A binder for a helical protein faces a mixed chemical problem. It must cover nonpolar side chains while accommodating the charged ones beside them, which are costly to strip of water. The target here was a bacterial coiled coil domain-containing protein, and the binder was an antibody Fv, with its heavy and light chains each numbered sequentially. All structures and outcomes came from computed predictions, not from measurements.

Target sequence: MSDKELYRQKRQAQLDEWRAEVDKLKARASGASANTQLEMNKKIKSLESKIEEGKAKLSELSDASDDAWESLKDGVESAWDTLKSSVGDAAAKFKK

Starting binder: VH: QVQLVQSGAEVKKPGASVKVSCKASGYTFTFYIIHWVRQAPGQGLEWMGRIKANDGDTKYAPRLQDRVTMTRDTSTSTVYMELSSLRSEDTAVYYCAREPLYILGDIEYWGQGTTVTVSS VL: DVVMTQSPLSLPVTLGQPASISCKSSQSLLDDDGFKYLNWFQQRPGQSPRRLIYEAFIRSSGVPDRFSGSGSGTDFTLKISRVEAEDVGVYYCMQTLELPLTFGQGTRLEIK

Here is the predicted structure of the unmutated complex.
Amino acid sequence: MSDKELYRQKRQAQLDEWRAEVDKLKARASGASANTQLEMNKKIKSLESKIEEGKAKLSELSDASDDAWESLKDGVESAWDTLKSSVGDAAAKFKK
Amino acid sequence: QVQLVQSGAEVKKPGASVKVSCKASGYTFTFYIIHWVRQAPGQGLEWMGRIKANDGDTKYAPRLQDRVTMTRDTSTSTVYMELSSLRSEDTAVYYCAREPLYILGDIEYWGQGTTVTVSS
Amino acid sequence: DVVMTQSPLSLPVTLGQPASISCKSSQSLLDDDGFKYLNWFQQRPGQSPRRLIYEAFIRSSGVPDRFSGSGSGTDFTLKISRVEAEDVGVYYCMQTLELPLTFGQGTRLEIK
């Protein structure tokens, strides 16, 4: 398995994980108070948008040649950093 | 898939220390909290403490804080729990369990458990 | 610390009959956002705890729909509509409102 395919599989697994966590947030939101549900829906929409951006960046990397794909890693890592920040913002609201 | 794989069983004498590992895989390690929970034979569950994987921040149960240390290694996605000055009442199964930083109270995934036996 | 009290501690049940387990907390587990910081776990003999219910009422993936959770504030209930042989084990409630995480004493479910 090439280094590109190992990188792609790892990042794809992380996207699948975040999709599953968003689904849990949706289930949790359905039981929340009206104001909290509104706030959670905004954060969920933002997370979904960033997941789609990460998916698009990973697809661009996957479509690149084996010689060119490493130059696209910065875009993928930037999308992951954005997702990480958005997860941190959500965690700060519900931090214990 | 999400997995928490713990180190093997330990037999220790009173006064010794034990260090249990919990290796995480299948998820973004630094977005989660690892809790440690123990269960003495035939008894209920007791929370020991937790560590945040991102920055290593810890909180310990007051009863154990003088004897427990939790650390993590982000390069190996592994959390460690060390309990010192072991007593017979520390005989238990020790579990690690994962909680997301962004969904409080979501503690779904547990390690398989590590049996620690303290006997003279 | 939040004290969690389960009842009953021993629950013999005839196969196919309903079962109900109570969990009471020493303080409200409902926050201002409407979240209920109460989980239910099943522990089969020799196994790690398995989460059945989170946020008092949300069934975990793969948990049969004969399991349901309800309650709010300080009073919570786990119900099994029709007990099956595979349901034998100990059931724990756990609060996640604040540290330390605290558990009920456990309810041992047995087939009589």

The starting design, which could not be placed reliably on the target, was the first parent sequence. Each step made one edit to the parent sequence, meaning the best design up to that point.

The predicted outcome of tyrosine in place of heavy Glu99 was a loss of binding. This traded a negative charge in CDR-H3, the third heavy-chain binding loop, for an aromatic ring. Neither version had a trustworthy pose, so contacts could not explain the loss, and glutamate stayed.

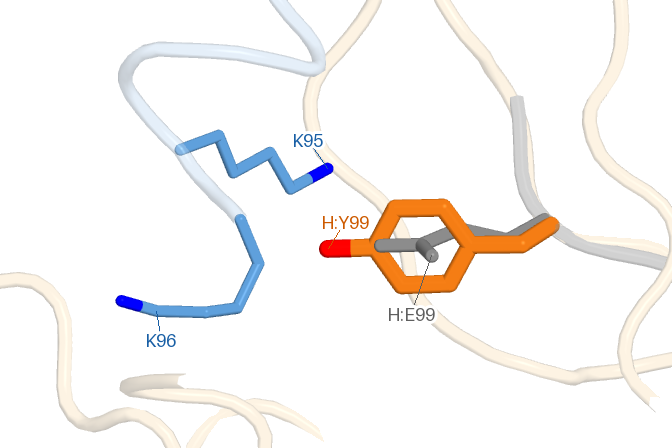
Tyrosine (orange) in place of heavy Glu99 (gray), with target Lys95 and Lys96 (blue) and the old binder laid onto the new pose. These views use one predicted model apiece and draw its polar contacts as dashes; the text goes by what most predictions agree on, which may be fewer bonds.

Predicted binding was essentially preserved with serine in place of heavy Thr28. The edit kept a hydroxyl in CDR-H1 and removed a methyl group. The binder's placement remained uncertain, and the parent sequence was unchanged.

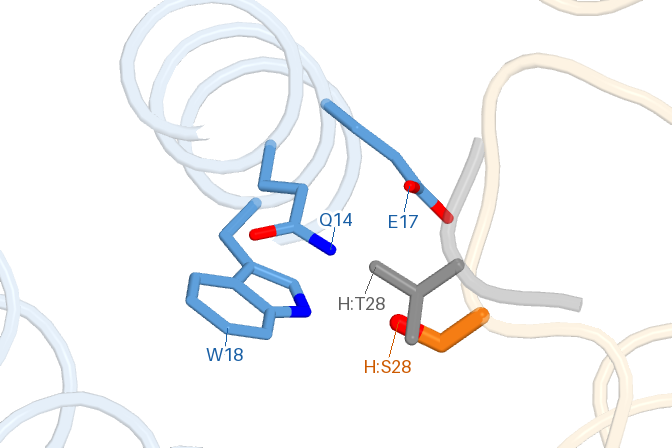
Serine in place of heavy Thr28, with target Gln14, Glu17 and Trp18.

Tyrosine in place of light Glu55 was a probable impairment of modelled binding. It removed a carboxylate from CDR-L2, but without a dependable pose on either side, no particular contact could be blamed. The edit was dropped.

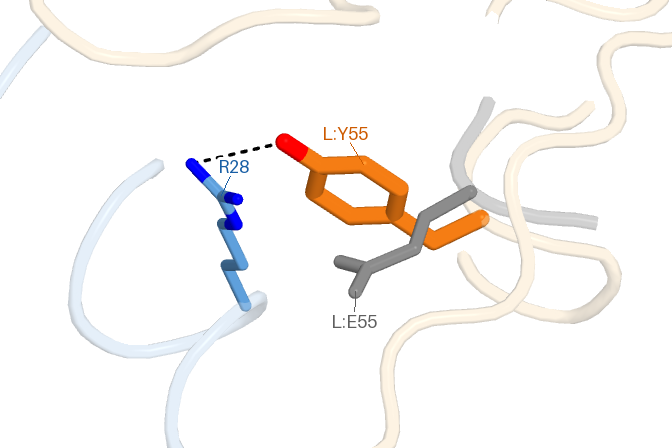
Tyrosine in place of light Glu55, with target Arg28.

With phenylalanine in place of heavy Tyr102, the interface was predicted to become stronger. A credible pose emerged, in which this CDR-H3 ring lay against target Glu21 and Val87. Burying a hydroxyl without a partner is costly, so its removal may have suited a largely nonpolar spot. This became the parent sequence.

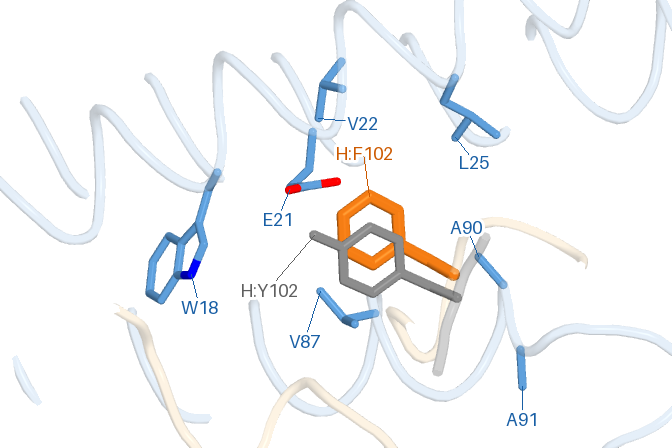
Phenylalanine in place of heavy Tyr102, with target Trp18, Glu21, Val22, Leu25, Val87, Ala90 and Ala91.

Taken on its own, leucine in place of heavy Phe102 appeared to favor predicted binding strongly. The pose shifted, and where the ring had met target Glu21 and Val87, leucine nestled against Leu25, Val87, Ala90 and Ala91. The smaller, branched side chain plausibly reached this hydrophobic patch more easily from the loop as it then stood. Leucine was carried forward.

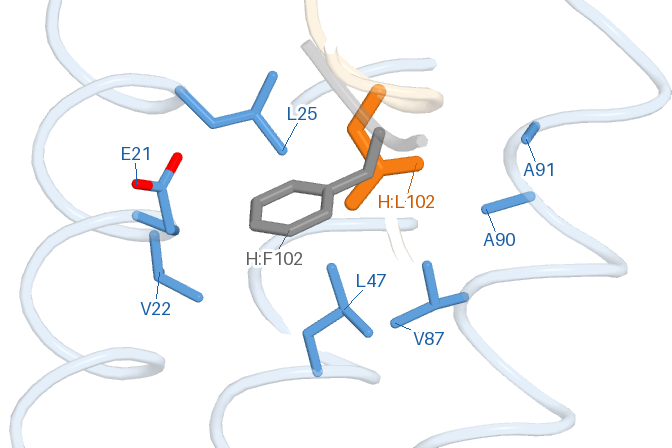
Leucine in place of heavy Phe102, with target Glu21, Val22, Leu25, Leu47, Val87, Ala90 and Ala91.

The computed outcome of leucine in place of heavy Tyr32 was no real change in binding. The CDR-H1 tyrosine had hydrogen-bonded to target Glu21, whereas leucine found no lasting partner. The binder moved, losing backbone hydrogen bonds elsewhere, while heavy Tyr27 gained packing against target Lys10 and Gln14, and heavy Arg98 gained a salt bridge to target Glu17. These changes may have cancelled out, and tyrosine was retained.

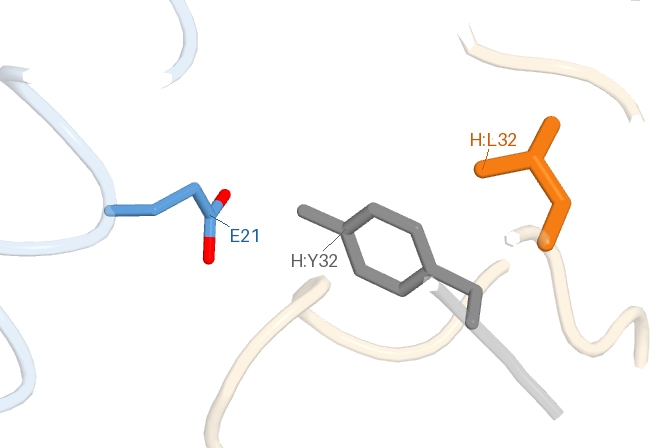
Leucine in place of heavy Tyr32, with target Glu21.

Predicted binding improved with alanine in place of heavy Leu104. This CDR-H3 residue kept its backbone hydrogen bond to target Arg28 but gave up packing against target Lys95. The contacts alone did not explain the gain, although a smaller side chain might have eased crowding. Alanine entered the parent sequence.

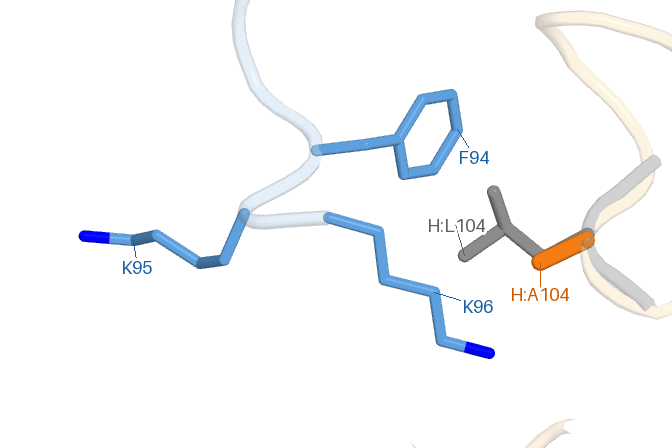
Alanine in place of heavy Leu104, with target Phe94, Lys95 and Lys96.

Threonine in place of heavy Pro100 was a probable improvement in modelled binding. Proline had made no persistent contact, whereas threonine rested against target Lys24 and formed a backbone hydrogen bond to target Lys95. Replacing proline frees the backbone and restores an amide hydrogen, which may have let CDR-H3 settle differently.

The pose shifted too. Heavy Tyr32 moved its hydrogen bond from target Glu21 to Glu17, and heavy Arg98 formed a salt bridge with Glu21, while heavy Thr28 and Phe31 lost contacts with target Trp18 and Val87, respectively. The edit was kept.

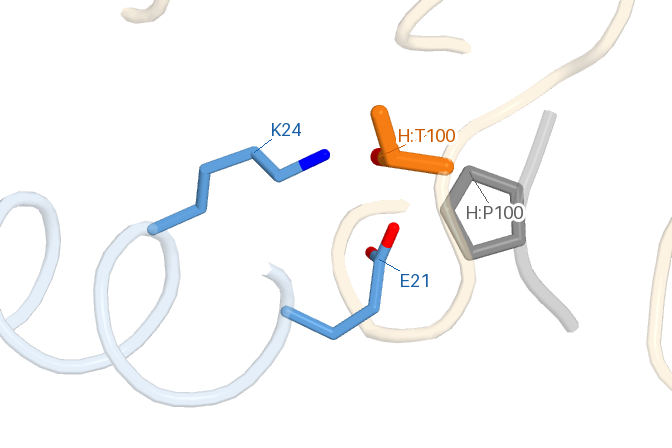
Threonine in place of heavy Pro100, with target Glu21 and Lys24 and the old binder laid onto the new pose.

With phenylalanine in place of heavy Leu102, the computed interface became stronger. The ring retained leucine's contacts with target Glu21, Leu25, Ala90 and Ala91 and added Val22 and Phe94, while heavy Phe31 regained target Val87. The earlier preference had therefore reversed. Heavy Ala104 and Thr100 had arrived in between, and one or both presumably positioned the loop so that the larger side chain fitted. Phenylalanine returned to the parent sequence.

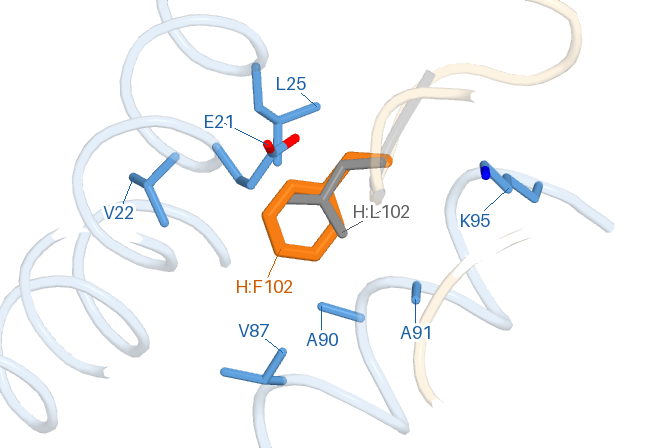
Phenylalanine in place of heavy Leu102, with target Glu21, Val22, Leu25, Val87, Ala90, Ala91 and Lys95.

By itself, arginine in place of heavy Lys52 appeared neutral for predicted binding. Both residues are positively charged, and neither consistently reached the target from this CDR-H2 position. Lysine stayed.

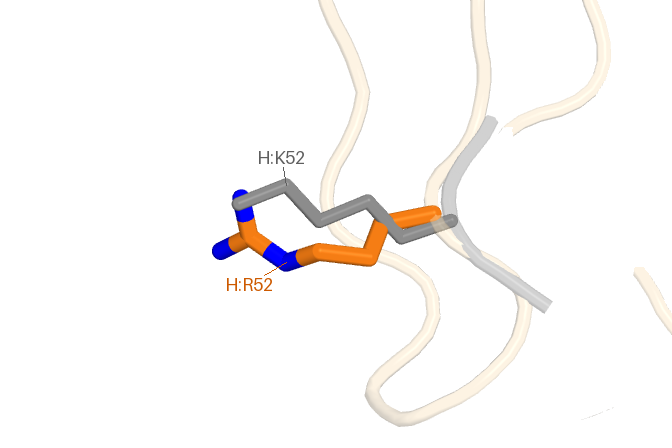
Arginine in place of heavy Lys52, with no target residue near enough to draw.

The predicted outcome of alanine in place of heavy Phe102 was a large loss of binding. Alanine touched target Leu25 and made a backbone hydrogen bond to Glu21, but no longer reached Val22, Ala90, Ala91 or Phe94. Heavy Phe31, Tyr32 and Glu108 also lost packing contacts. A methyl group seemed too small to fill the patch or steady the surrounding interface, and phenylalanine was retained.

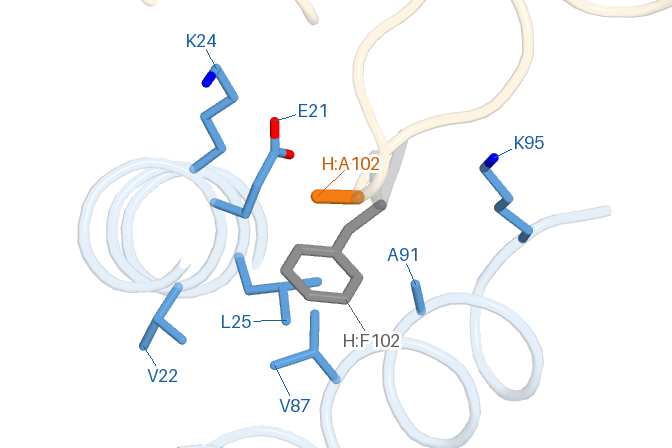
Alanine in place of heavy Phe102, with target Glu21, Val22, Lys24, Leu25, Val87, Ala91 and Lys95.

Modelled binding was roughly preserved with arginine in place of heavy Thr28. The backbone hydrogen bond to target Glu17 survived, but the side-chain one was lost. Arginine leaned on target Gln14 while bringing its positive charge near target Arg11 and Lys84. Elsewhere, heavy Ala104 and light Phe35 picked up target Lys96, and heavy Leu101 left target Ala91. The new contacts may have offset the repulsion and losses. The edit was not adopted.

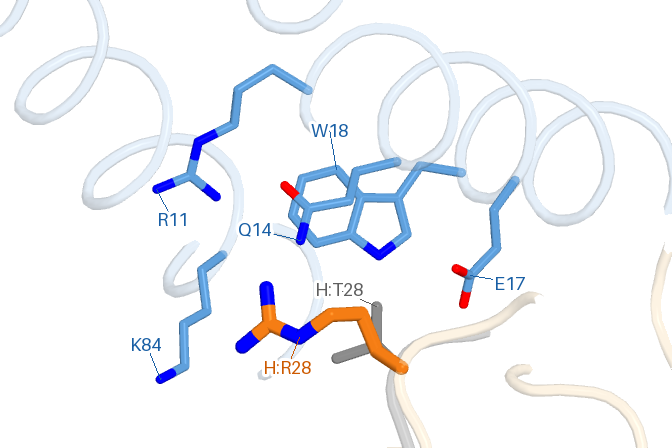
Arginine in place of heavy Thr28, with target Arg11, Gln14, Glu17, Trp18 and Lys84.

Glutamine in place of heavy Glu99 was a probable impairment of computed binding. Glutamate had lain along target Lys95 and formed a salt bridge with it, whereas the neutral amide held no stable contact. Heavy Thr100 and Leu101 lost their backbone hydrogen bonds to that lysine, and heavy Ala104 lost its packing there. Since glutamine is nearly the same size, charge was the likely requirement, consistent with the earlier tyrosine result. Glutamate stayed.

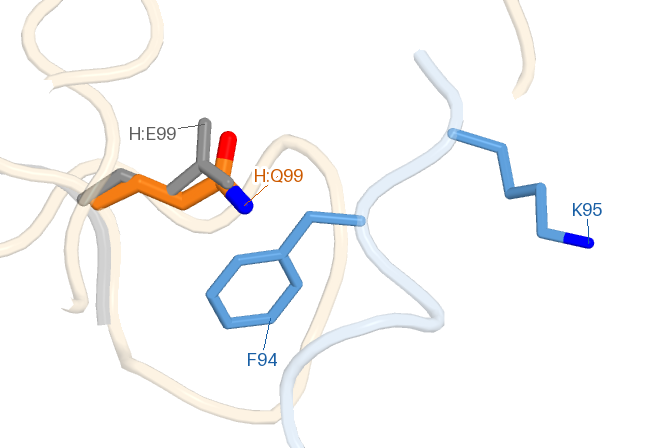
Glutamine in place of heavy Glu99, with target Phe94 and Lys95.

With tyrosine in place of heavy Ile33, the interface was expected to become neither stronger nor weaker. Either side chain only grazed target Lys95 from CDR-H1, so the ring apparently had little to add. The parent sequence stood.

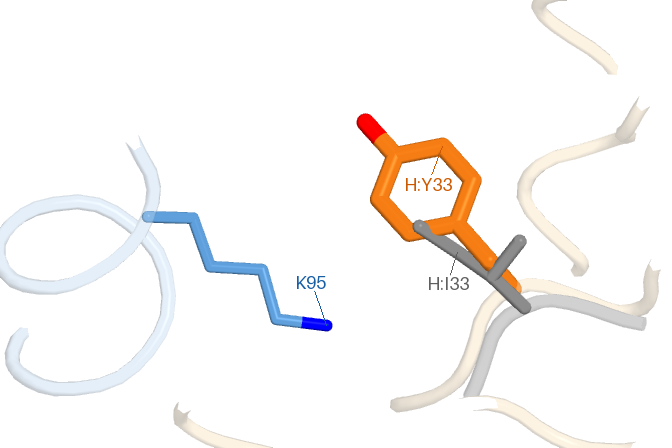
Tyrosine in place of heavy Ile33, with target Lys95.

Taken alone, valine in place of light Leu30 appeared to leave predicted binding about the same. Neither CDR-L1 residue engaged the target steadily, and the loss of a backbone hydrogen bond from light Asp33 to target Ser33 carried no evident cost. Leucine was kept.

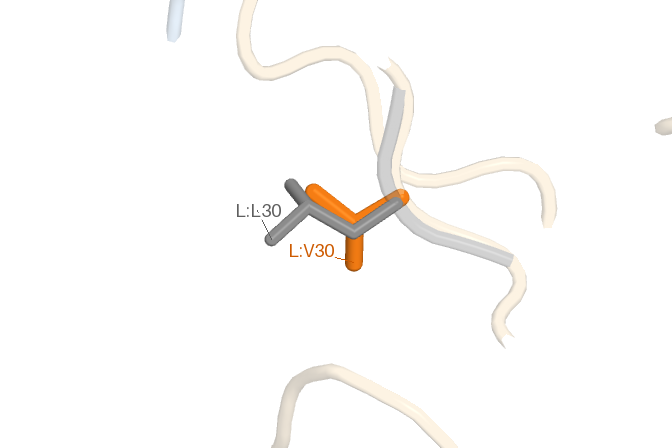
Valine in place of light Leu30, with no target residue near enough to draw.

The best design overall carried threonine in place of heavy Pro100, phenylalanine in place of heavy Tyr102 and alanine in place of heavy Leu104. Its interface was modelled with confidence, and its predicted binding was far better than at the start.

Final binder: VH: QVQLVQSGAEVKKPGASVKVSCKASGYTFTFYIIHWVRQAPGQGLEWMGRIKANDGDTKYAPRLQDRVTMTRDTSTSTVYMELSSLRSEDTAVYYCARETLFIAGDIEYWGQGTTVTVSS VL: DVVMTQSPLSLPVTLGQPASISCKSSQSLLDDDGFKYLNWFQQRPGQSPRRLIYEAFIRSSGVPDRFSGSGSGTDFTLKISRVEAEDVGVYYCMQTLELPLTFGQGTRLEIK

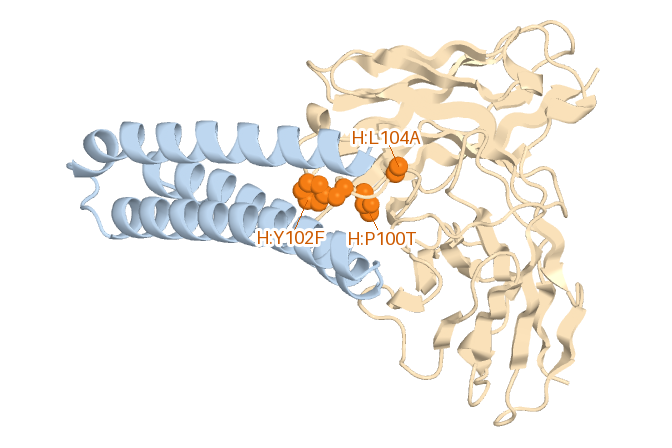
The whole final complex, with the target pale blue, the binder pale orange and the side chains that differ from the start as orange spheres.

Against this target, the predictions favored an interface centered on CDR-H3. Heavy position 102 needed a substantial nonpolar side chain for the patch around target Val22, Leu25, Ala90, Ala91 and Phe94. Leucine was preferred in the original loop, and phenylalanine once heavy position 100 held threonine and 104 held the small alanine.

Around that core, the models favored complementary charges, most clearly an acid at heavy position 99 for target Lys95. Light Glu55 paired with target Arg28, which may explain why tyrosine fared worse there. Heavy Arg98 and Glu108 paired with target Glu21 and Lys24, and heavy Phe31 and light Phe35 supplied aromatic packing, although these four were never varied.

The predictions argued against removing the charge at heavy 99 or light 55, against alanine at heavy 102 and, at least in the original loop, against tyrosine there. The edits tried at heavy 28, 32, 33 and 52 and light 30 made little difference. What the models rewarded was a well-fitted hydrophobic side chain, a loop able to deliver it, and acidic partners for the target's nearby positive charges.